# A nanobody on a DUF1311 domain protein, swap by swap

What are the two partners? The target is a DUF1311 domain-containing protein, and the binder is a nanobody.

Target sequence: MRAYILTIALALSTSSSFAVSTCDSMPTKNQRMDCWSNLIGDYQREAEEYAFAVQESKKVPANVKHAVEEKHQAISNDANARCRKDELGYPENTCYIQQIQMFKDFTYKQTSKFGVPDKRLN

Starting nanobody sequence: QVQLQESGGGLVQAGGSLRLSCAASGSTSRILIMGWYRQAPGKEREFVAGIAKGGSTTYADSVKGRFTISRDNDTVYLQMNSLKPEDTAVYYCAASSLNTAPERGYMSYWGQGTQVTVSS

In silico complex, binder last:
Amino acid sequence: MRAYILTIALALSTSSSFAVSTCDSMPTKNQRMDCWSNLIGDYQREAEEYAFAVQESKKVPANVKHAVEEKHQAISNDANARCRKDELGYPENTCYIQQIQMFKDFTYKQTSKFGVPDKRLN
Amino acid sequence: QVQLQESGGGLVQAGGSLRLSCAASGSTSRILIMGWYRQAPGKEREFVAGIAKGGSTTYADSVKGRFTISRDNDTVYLQMNSLKPEDTAVYYCAASSLNTAPERGYMSYWGQGTQVTVSS
């Protein structure tokens, strides 16, 4: 039992895919808002850290570093332009997360040939 | 990548004032938004005030006219005037490199919090 996966199963309960599917299932409005805030905060931090890894690379050319930074800073405007709005006029959360993931895909495509580790988690 | 350090919390009588500070260090050139949030015991964290790199500010309705957020480079301040017992909470500084409405709480980096206690 101890060596069997009980500790690993608890660690896996923090999976981002699981958390996305459960935020709207929370019983109260405040719990749903907190769930989304934490999850989106995690996605935003992951994107910021990927962009930072690109900027710190000694192998990525300056024009590619600039393109990644420009794309990163465009995420919010892209979400506003592309996403359906919730009842408060903000981009729907799942669509916003998708814009963040598209930034990660762009960054992978632009930088993997220069040896930047793949940071497209989730 | 970004570390946030709050200071200036403490005990104050109702009607009094406090000024909170938040110093950001690390990869700070990428920060577009900083803000203050608070959490009272047994309650959910709530937005207090936010400031964008361009200087645009946003306030929760409960603090408008009493609190002022300002920014000097990588340091953000919250001037809190006319304090009420219901302002008692742990106050958190937060930052993000993405420009979203700060009242949604979609922040990437958080400080450790500073206690503000307003006595009657």

## The site

Where does the nanobody sit? It is modelled mostly against target helices, where acidic E48 and E69 lie near F52, Q44, H72 and S37, with Y90 and D86 on a nearby loop. CDR1 of the binder faces F52 and E69, while CDR3 covers the rest.

How firm is this? Every structure and every verdict here is computed, not measured, so whether any of these designs really binds is unknown. Each candidate is compared with the incumbent, the leading design at that point.

## CDR1 and the two ends of CDR3

What happens if S27G in CDR1 is paired with S108K late in CDR3? S27G/S108K is a large predicted loss, and the starting design stays the incumbent. S27 packs on F52, while S108 packs on R45, bonds to its backbone partner there and hydrogen-bonds to E48. The candidate has no reliable pose, so its new contacts can't be read. Lysine's bulk and its positive charge beside R45 may both hurt.

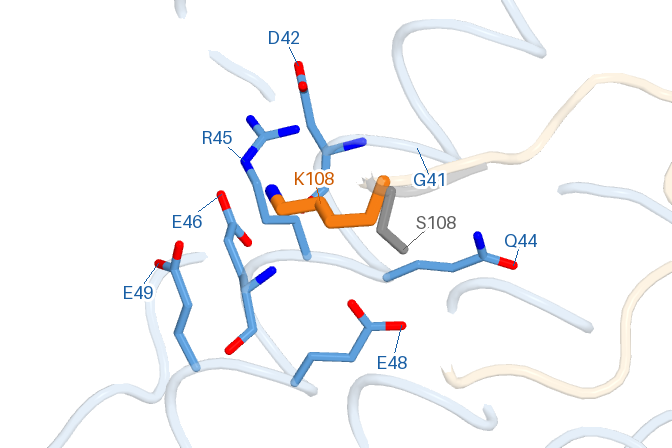
S108K laid onto the earlier pose, near target residues Q44, R45 and E48; old side chain gray, new one orange, target blue. Here and below, any dashes link polar atoms that lie close in one sampled model; the text counts only contacts that most of the models share.

Can CDR1 and CDR3 turn more greasy or more compact, with R30F and L98V? R30F/L98V is predicted to be strongly damaging, and the incumbent stands. R30 forms a salt bridge with E69 and a hydrogen bond to H72; L98 packs on Q44, H72 and I75. Phenylalanine has no charge to offer E69, a likely part of the problem, though the model gives no dependable placement to check.

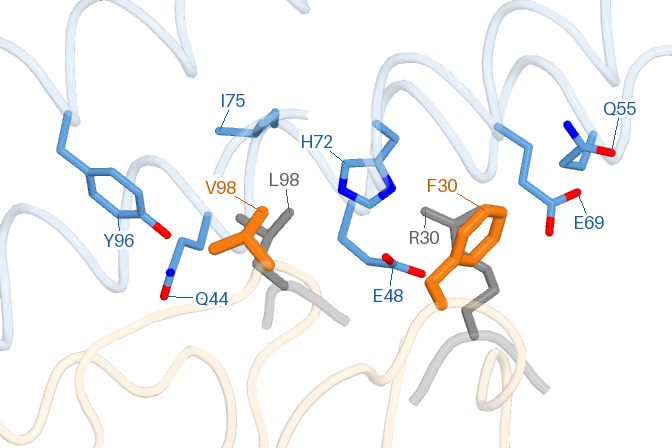
R30F and L98V, with target residues E48, E69, H72 and I75.

What do S27Y, N99D and A101P do as a set? S27Y/N99D/A101P is predicted to be beneficial, a plain gain, and all three swaps carry forward. Y27 still packs on F52, D99 keeps its backbone hydrogen bond to S76, and P101 still packs on Y90. Nearby, S97 gains a hydrogen bond to E48 and S108 one to Q44, while T100 loses its packing on Y96. Tyrosine's larger aromatic surface may suit F52, but the set can't be split.

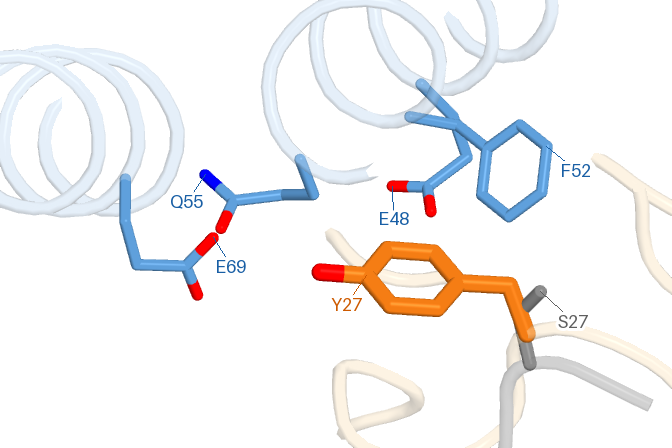
S27Y, with target residues E48, F52 and E69.

## The far arm of CDR3

Would R104H, G105Y and S108D suit this arm? R104H/G105Y/S108D is inferior by the score, by a wide margin, and is dropped. In the incumbent, R104 makes a salt bridge with D86 and packs on Y90, G105 hydrogen-bonds to S37 through its backbone, and S108 contacts Q44 and R45. No trustworthy pose replaces these. Histidine is a shorter and less reliably charged partner for D86, which may weaken that link.

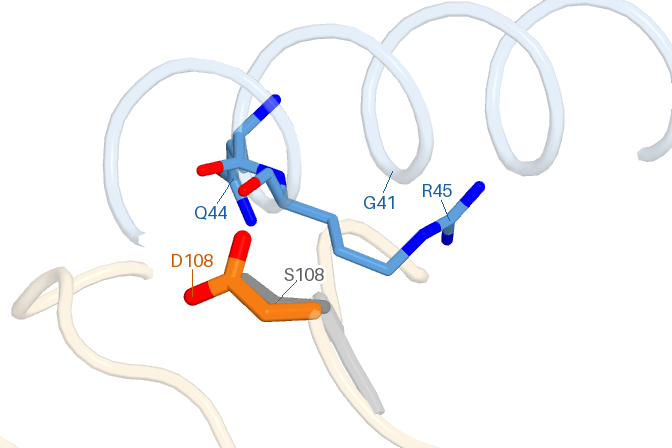
S108D laid onto the earlier pose, with target residues G41, Q44 and R45.

How does the arm take P101S, E103I and S108L? P101S/E103I/S108L is predicted to be highly deleterious, so nothing is kept. P101 packs on Y90, E103 only grazes that same tyrosine, and S108 hydrogen-bonds to Q44 and, through its backbone, to R45. The new contacts are unresolved. Leucine can't replace the polar side chain of S108, a plausible cost among three changes.

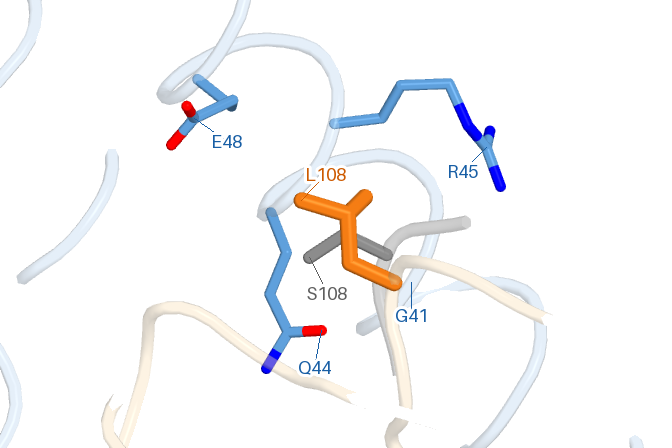
S108L, with target residues Q44, R45 and E48.

And S96L, P101A and S108N? S96L/P101A/S108N brings another large predicted loss, leaving the incumbent in place. S96 has only a faint contact with Q44, whereas P101 packs on Y90 and S108 holds Q44 and R45. With no settled pose, the contacts don't show which swap matters. Asparagine is polar like serine but larger, so a tight fit at 108 is one possible reading.

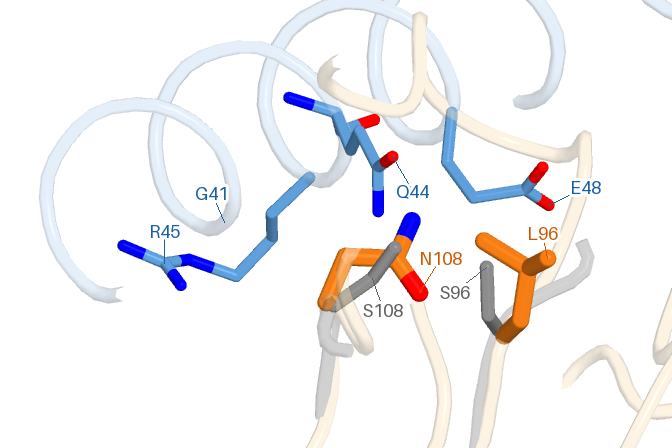
S108N and S96L laid onto the earlier pose, with target residues Q44, R45 and E48.

What if Y27S returns the starting residue while S96Y and P101G alter CDR3? Y27S/S96Y/P101G is far inferior by the score, and the incumbent keeps its own residues. Y27 packs on F52 and P101 on Y90, while S96 lies at the edge of Q44. Serine and glycine offer less surface to those two aromatic residues, which may contribute, but the model finds no convincing arrangement to inspect.

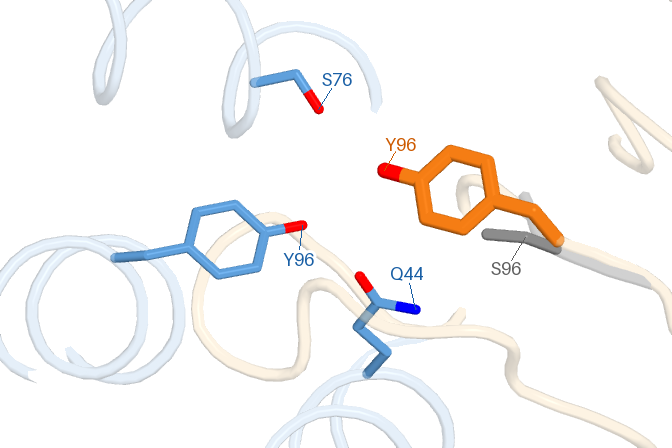
S96Y laid onto the earlier pose, with target residues Q44, S76 and Y96.

Can L98M and S108Y fill their places? L98M/S108Y is predicted to be severely damaging, and neither swap survives. L98 packs on Q44, H72 and I75; S108 sits against Q44 and R45 with hydrogen bonds to both. Their replacements have no dependable contacts. Methionine remains hydrophobic, so loss of greasiness is not the explanation there; tyrosine's much greater size at 108 may be.

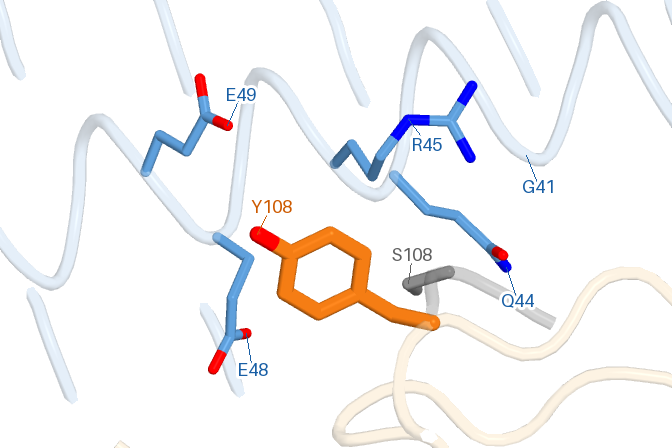
S108Y, with target residues Q44, R45 and E48.

What follows from R104S, G105V and Y109K? R104S/G105V/Y109K is a large predicted loss, and the incumbent is unchanged. R104 pairs with D86, the backbone of G105 hydrogen-bonds to S37, and Y109 packs on R45 and E48. The candidate yields no confident placement. Uncharged serine can't form the salt bridge to D86, a likely cost, though the other swaps could add to it.

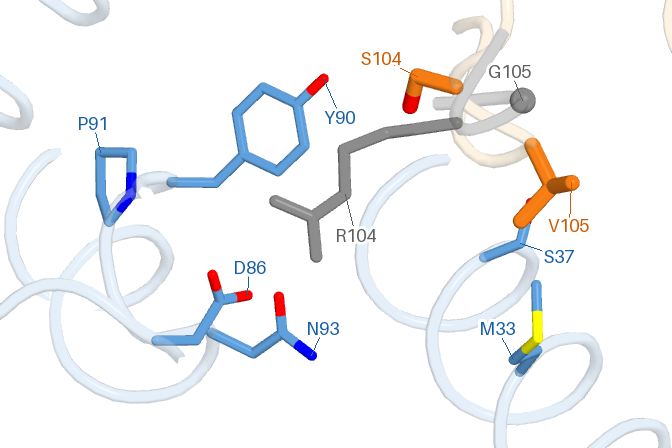
R104S and G105V laid onto the earlier pose, with target residues S37, D86 and Y90.

Does Y27F sit well with S96Y and P101N? Y27F/S96Y/P101N is predicted to be strongly deleterious and is set aside. Y27 packs on F52, P101 packs on Y90, and S96 makes slight contact with Q44. Phenylalanine keeps the aromatic ring, so lost aromaticity doesn't account for the result. Without a reliable pose, the cause stays open.

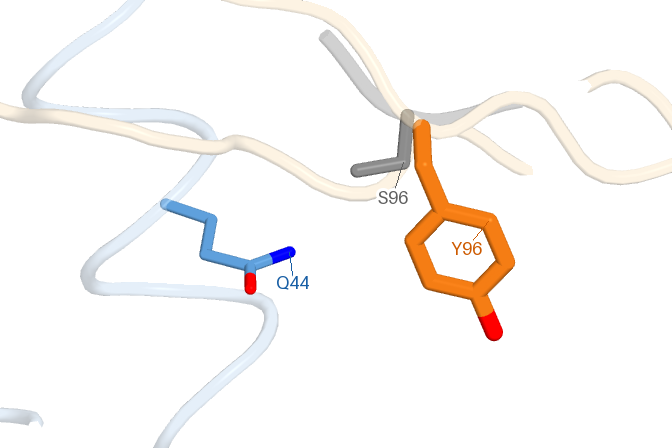
S96Y laid onto the earlier pose, with target residue Q44.

## The middle of CDR3 and its CDR1 neighbor

What do S96I, D99A and T100V do side by side? S96I/D99A/T100V is far worse by the score, and the incumbent remains. Here the contacts can be read: I96 still only brushes Q44, and V100 keeps light contact with S76 and Y96 but not Q44. A99 loses the backbone hydrogen bond to S76, L98 loses its packing on I75, and S108 its hydrogen bond to Q44. Those losses fit the verdict but don't single out a swap.

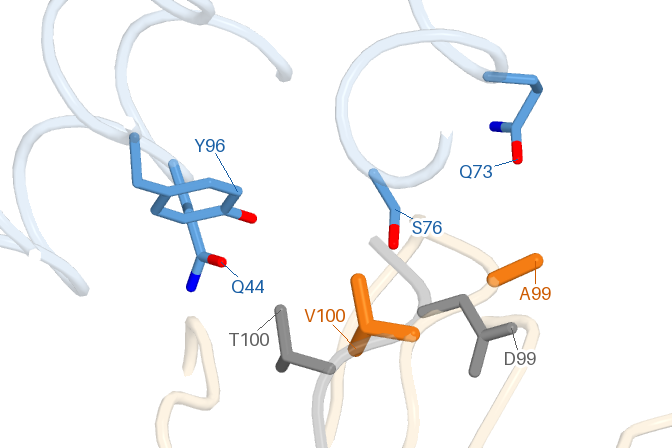
T100V and D99A, with target residues Q44, Q73, S76 and Y96.

How do S97Q and P101I fare? S97Q/P101I is predicted to be damaging, a plain loss rather than a large one, and is not kept. Q97 packs on E48 and hydrogen-bonds to E48 and Q73 through its backbone, but the side-chain hydrogen bond of S97 to E48 is gone. I101 still packs on Y90. R104 gains a backbone hydrogen bond to S37 as G105 loses one, and L98 no longer packs on I75. This mixed exchange only partly explains the drop.

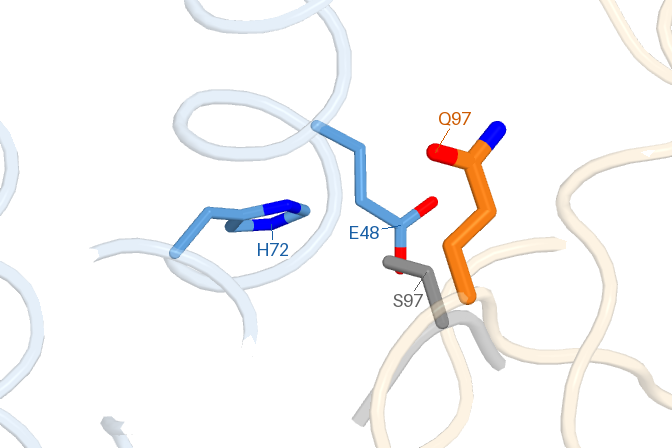
S97Q, with target residues E48 and H72.

What if L32R in CDR1 joins S96T and T100V? L32R/S96T/T100V is predicted to be advantageous, a plain gain, and all three swaps enter the incumbent. L32 has no steady target contact; R32 hydrogen-bonds to Q73 and packs on it. T96 and V100 keep the light touches of the residues they replace. The long polar arginine probably helps by reaching Q73, although no candidate tests it alone.

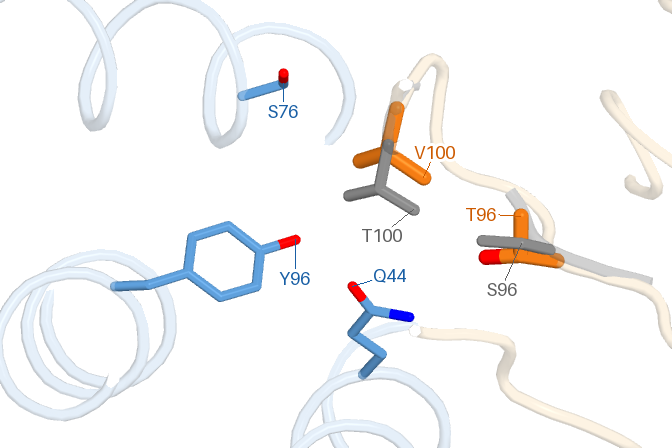
T100V and S96T, with target residues Q44, S76 and Y96.

## Position 27 and the CDR3 arm again

Is Y27F with S108H any different? Y27F/S108H is a large predicted loss, so Y27 and S108 stay. Y27 packs on F52; S108 packs on R45 and hydrogen-bonds to it through its backbone. The model can't place the candidate with confidence. Histidine is bulkier than serine, which may crowd the space by R45.

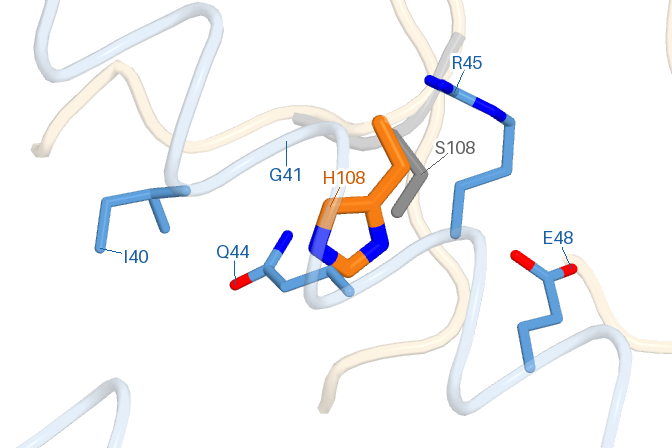
S108H laid onto the earlier pose, with target residues Q44, R45 and E48.

Can Y27K and P101R bring in positive charge? Y27K/P101R is superior by the score, a plain gain, and both swaps are carried forward. K27 still packs on F52. R101 keeps the packing on Y90 and adds a hydrogen bond to the backbone of G89, a reach proline lacks. Y106 also gains packing on W36, while R104 loses a hydrogen bond to the backbone of P91 and S108 its packing on R45. The added bond may help, but the two swaps aren't separated.

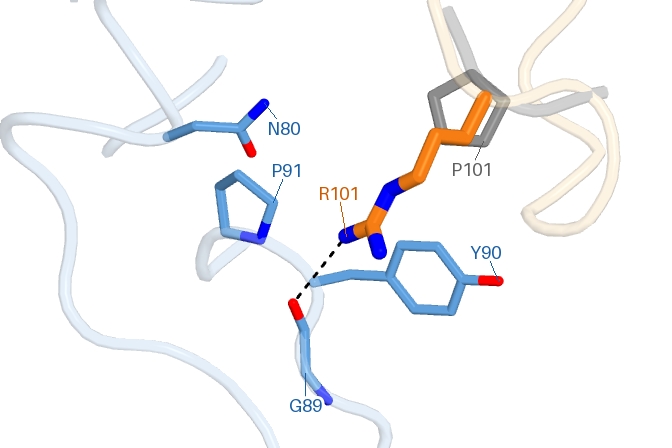
P101R, with target residues G89, Y90 and P91.

What about R104T and S108T? R104T/S108T is predicted to be highly damaging, and the incumbent holds. R104 bridges to D86 and packs on Y90; S108 hydrogen-bonds to Q44 and, by its backbone, to R45. The new pose is unreliable. Threonine has no charge for D86, a likely weakness at 104.

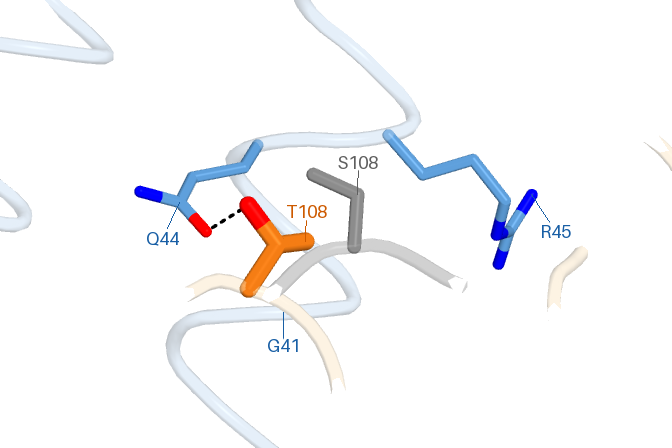
S108T, with target residues G41, Q44 and R45.

## The final design and what this target wants

Which design leads overall? It is the last incumbent, carrying S27K/L32R/S96T/N99D/T100V/A101R, with a large predicted gain over the start.

Final nanobody sequence: QVQLQESGGGLVQAGGSLRLSCAASGKTSRIRIMGWYRQAPGKEREFVAGIAKGGSTTYADSVKGRFTISRDNDTVYLQMNSLKPEDTAVYYCAATSLDVRPERGYMSYWGQGTQVTVSS

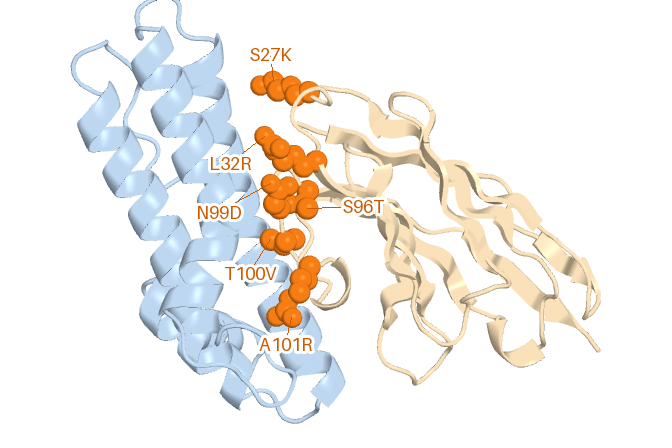
The whole final complex, target pale blue and binder pale orange, with changed side chains as orange spheres.

What do the predictions favor? At the acidic and polar helices, they favor arginine at 30, which bridges to E48 and E69 in the final model, and arginine at 32, which reaches Q73. Position 27 needs a side chain that packs on F52: tyrosine and then lysine appear in improved designs, while phenylalanine appears only in losing sets.

Along CDR3, the predictions favor keeping S97 by E48 and L98 against Q44 and H72. D99 holds S76 through its backbone, so its side chain's role is unclear. At 101, arginine packs on Y90 and bonds to G89; smaller residues and isoleucine come only with losses after proline is in place. R104 should keep its positive charge for D86, since histidine, serine and threonine all fall in losing sets. Y106, never varied, packs on W36, S37, I40 and N93.

What is best avoided? Chiefly, replacing S108: every larger residue tried there, whether charged, greasy, aromatic or polar, belongs to a candidate with a large predicted loss. A small serine seems to fit, but each of those swaps had company, so the warning is strong rather than proven. Changes at G105 and Y109 call for similar caution on thinner evidence. Positions 96 and 100 touch the target only lightly; threonine and valine are accepted there, and valine also appears in a losing set, so neither position looks like the main source of predicted affinity.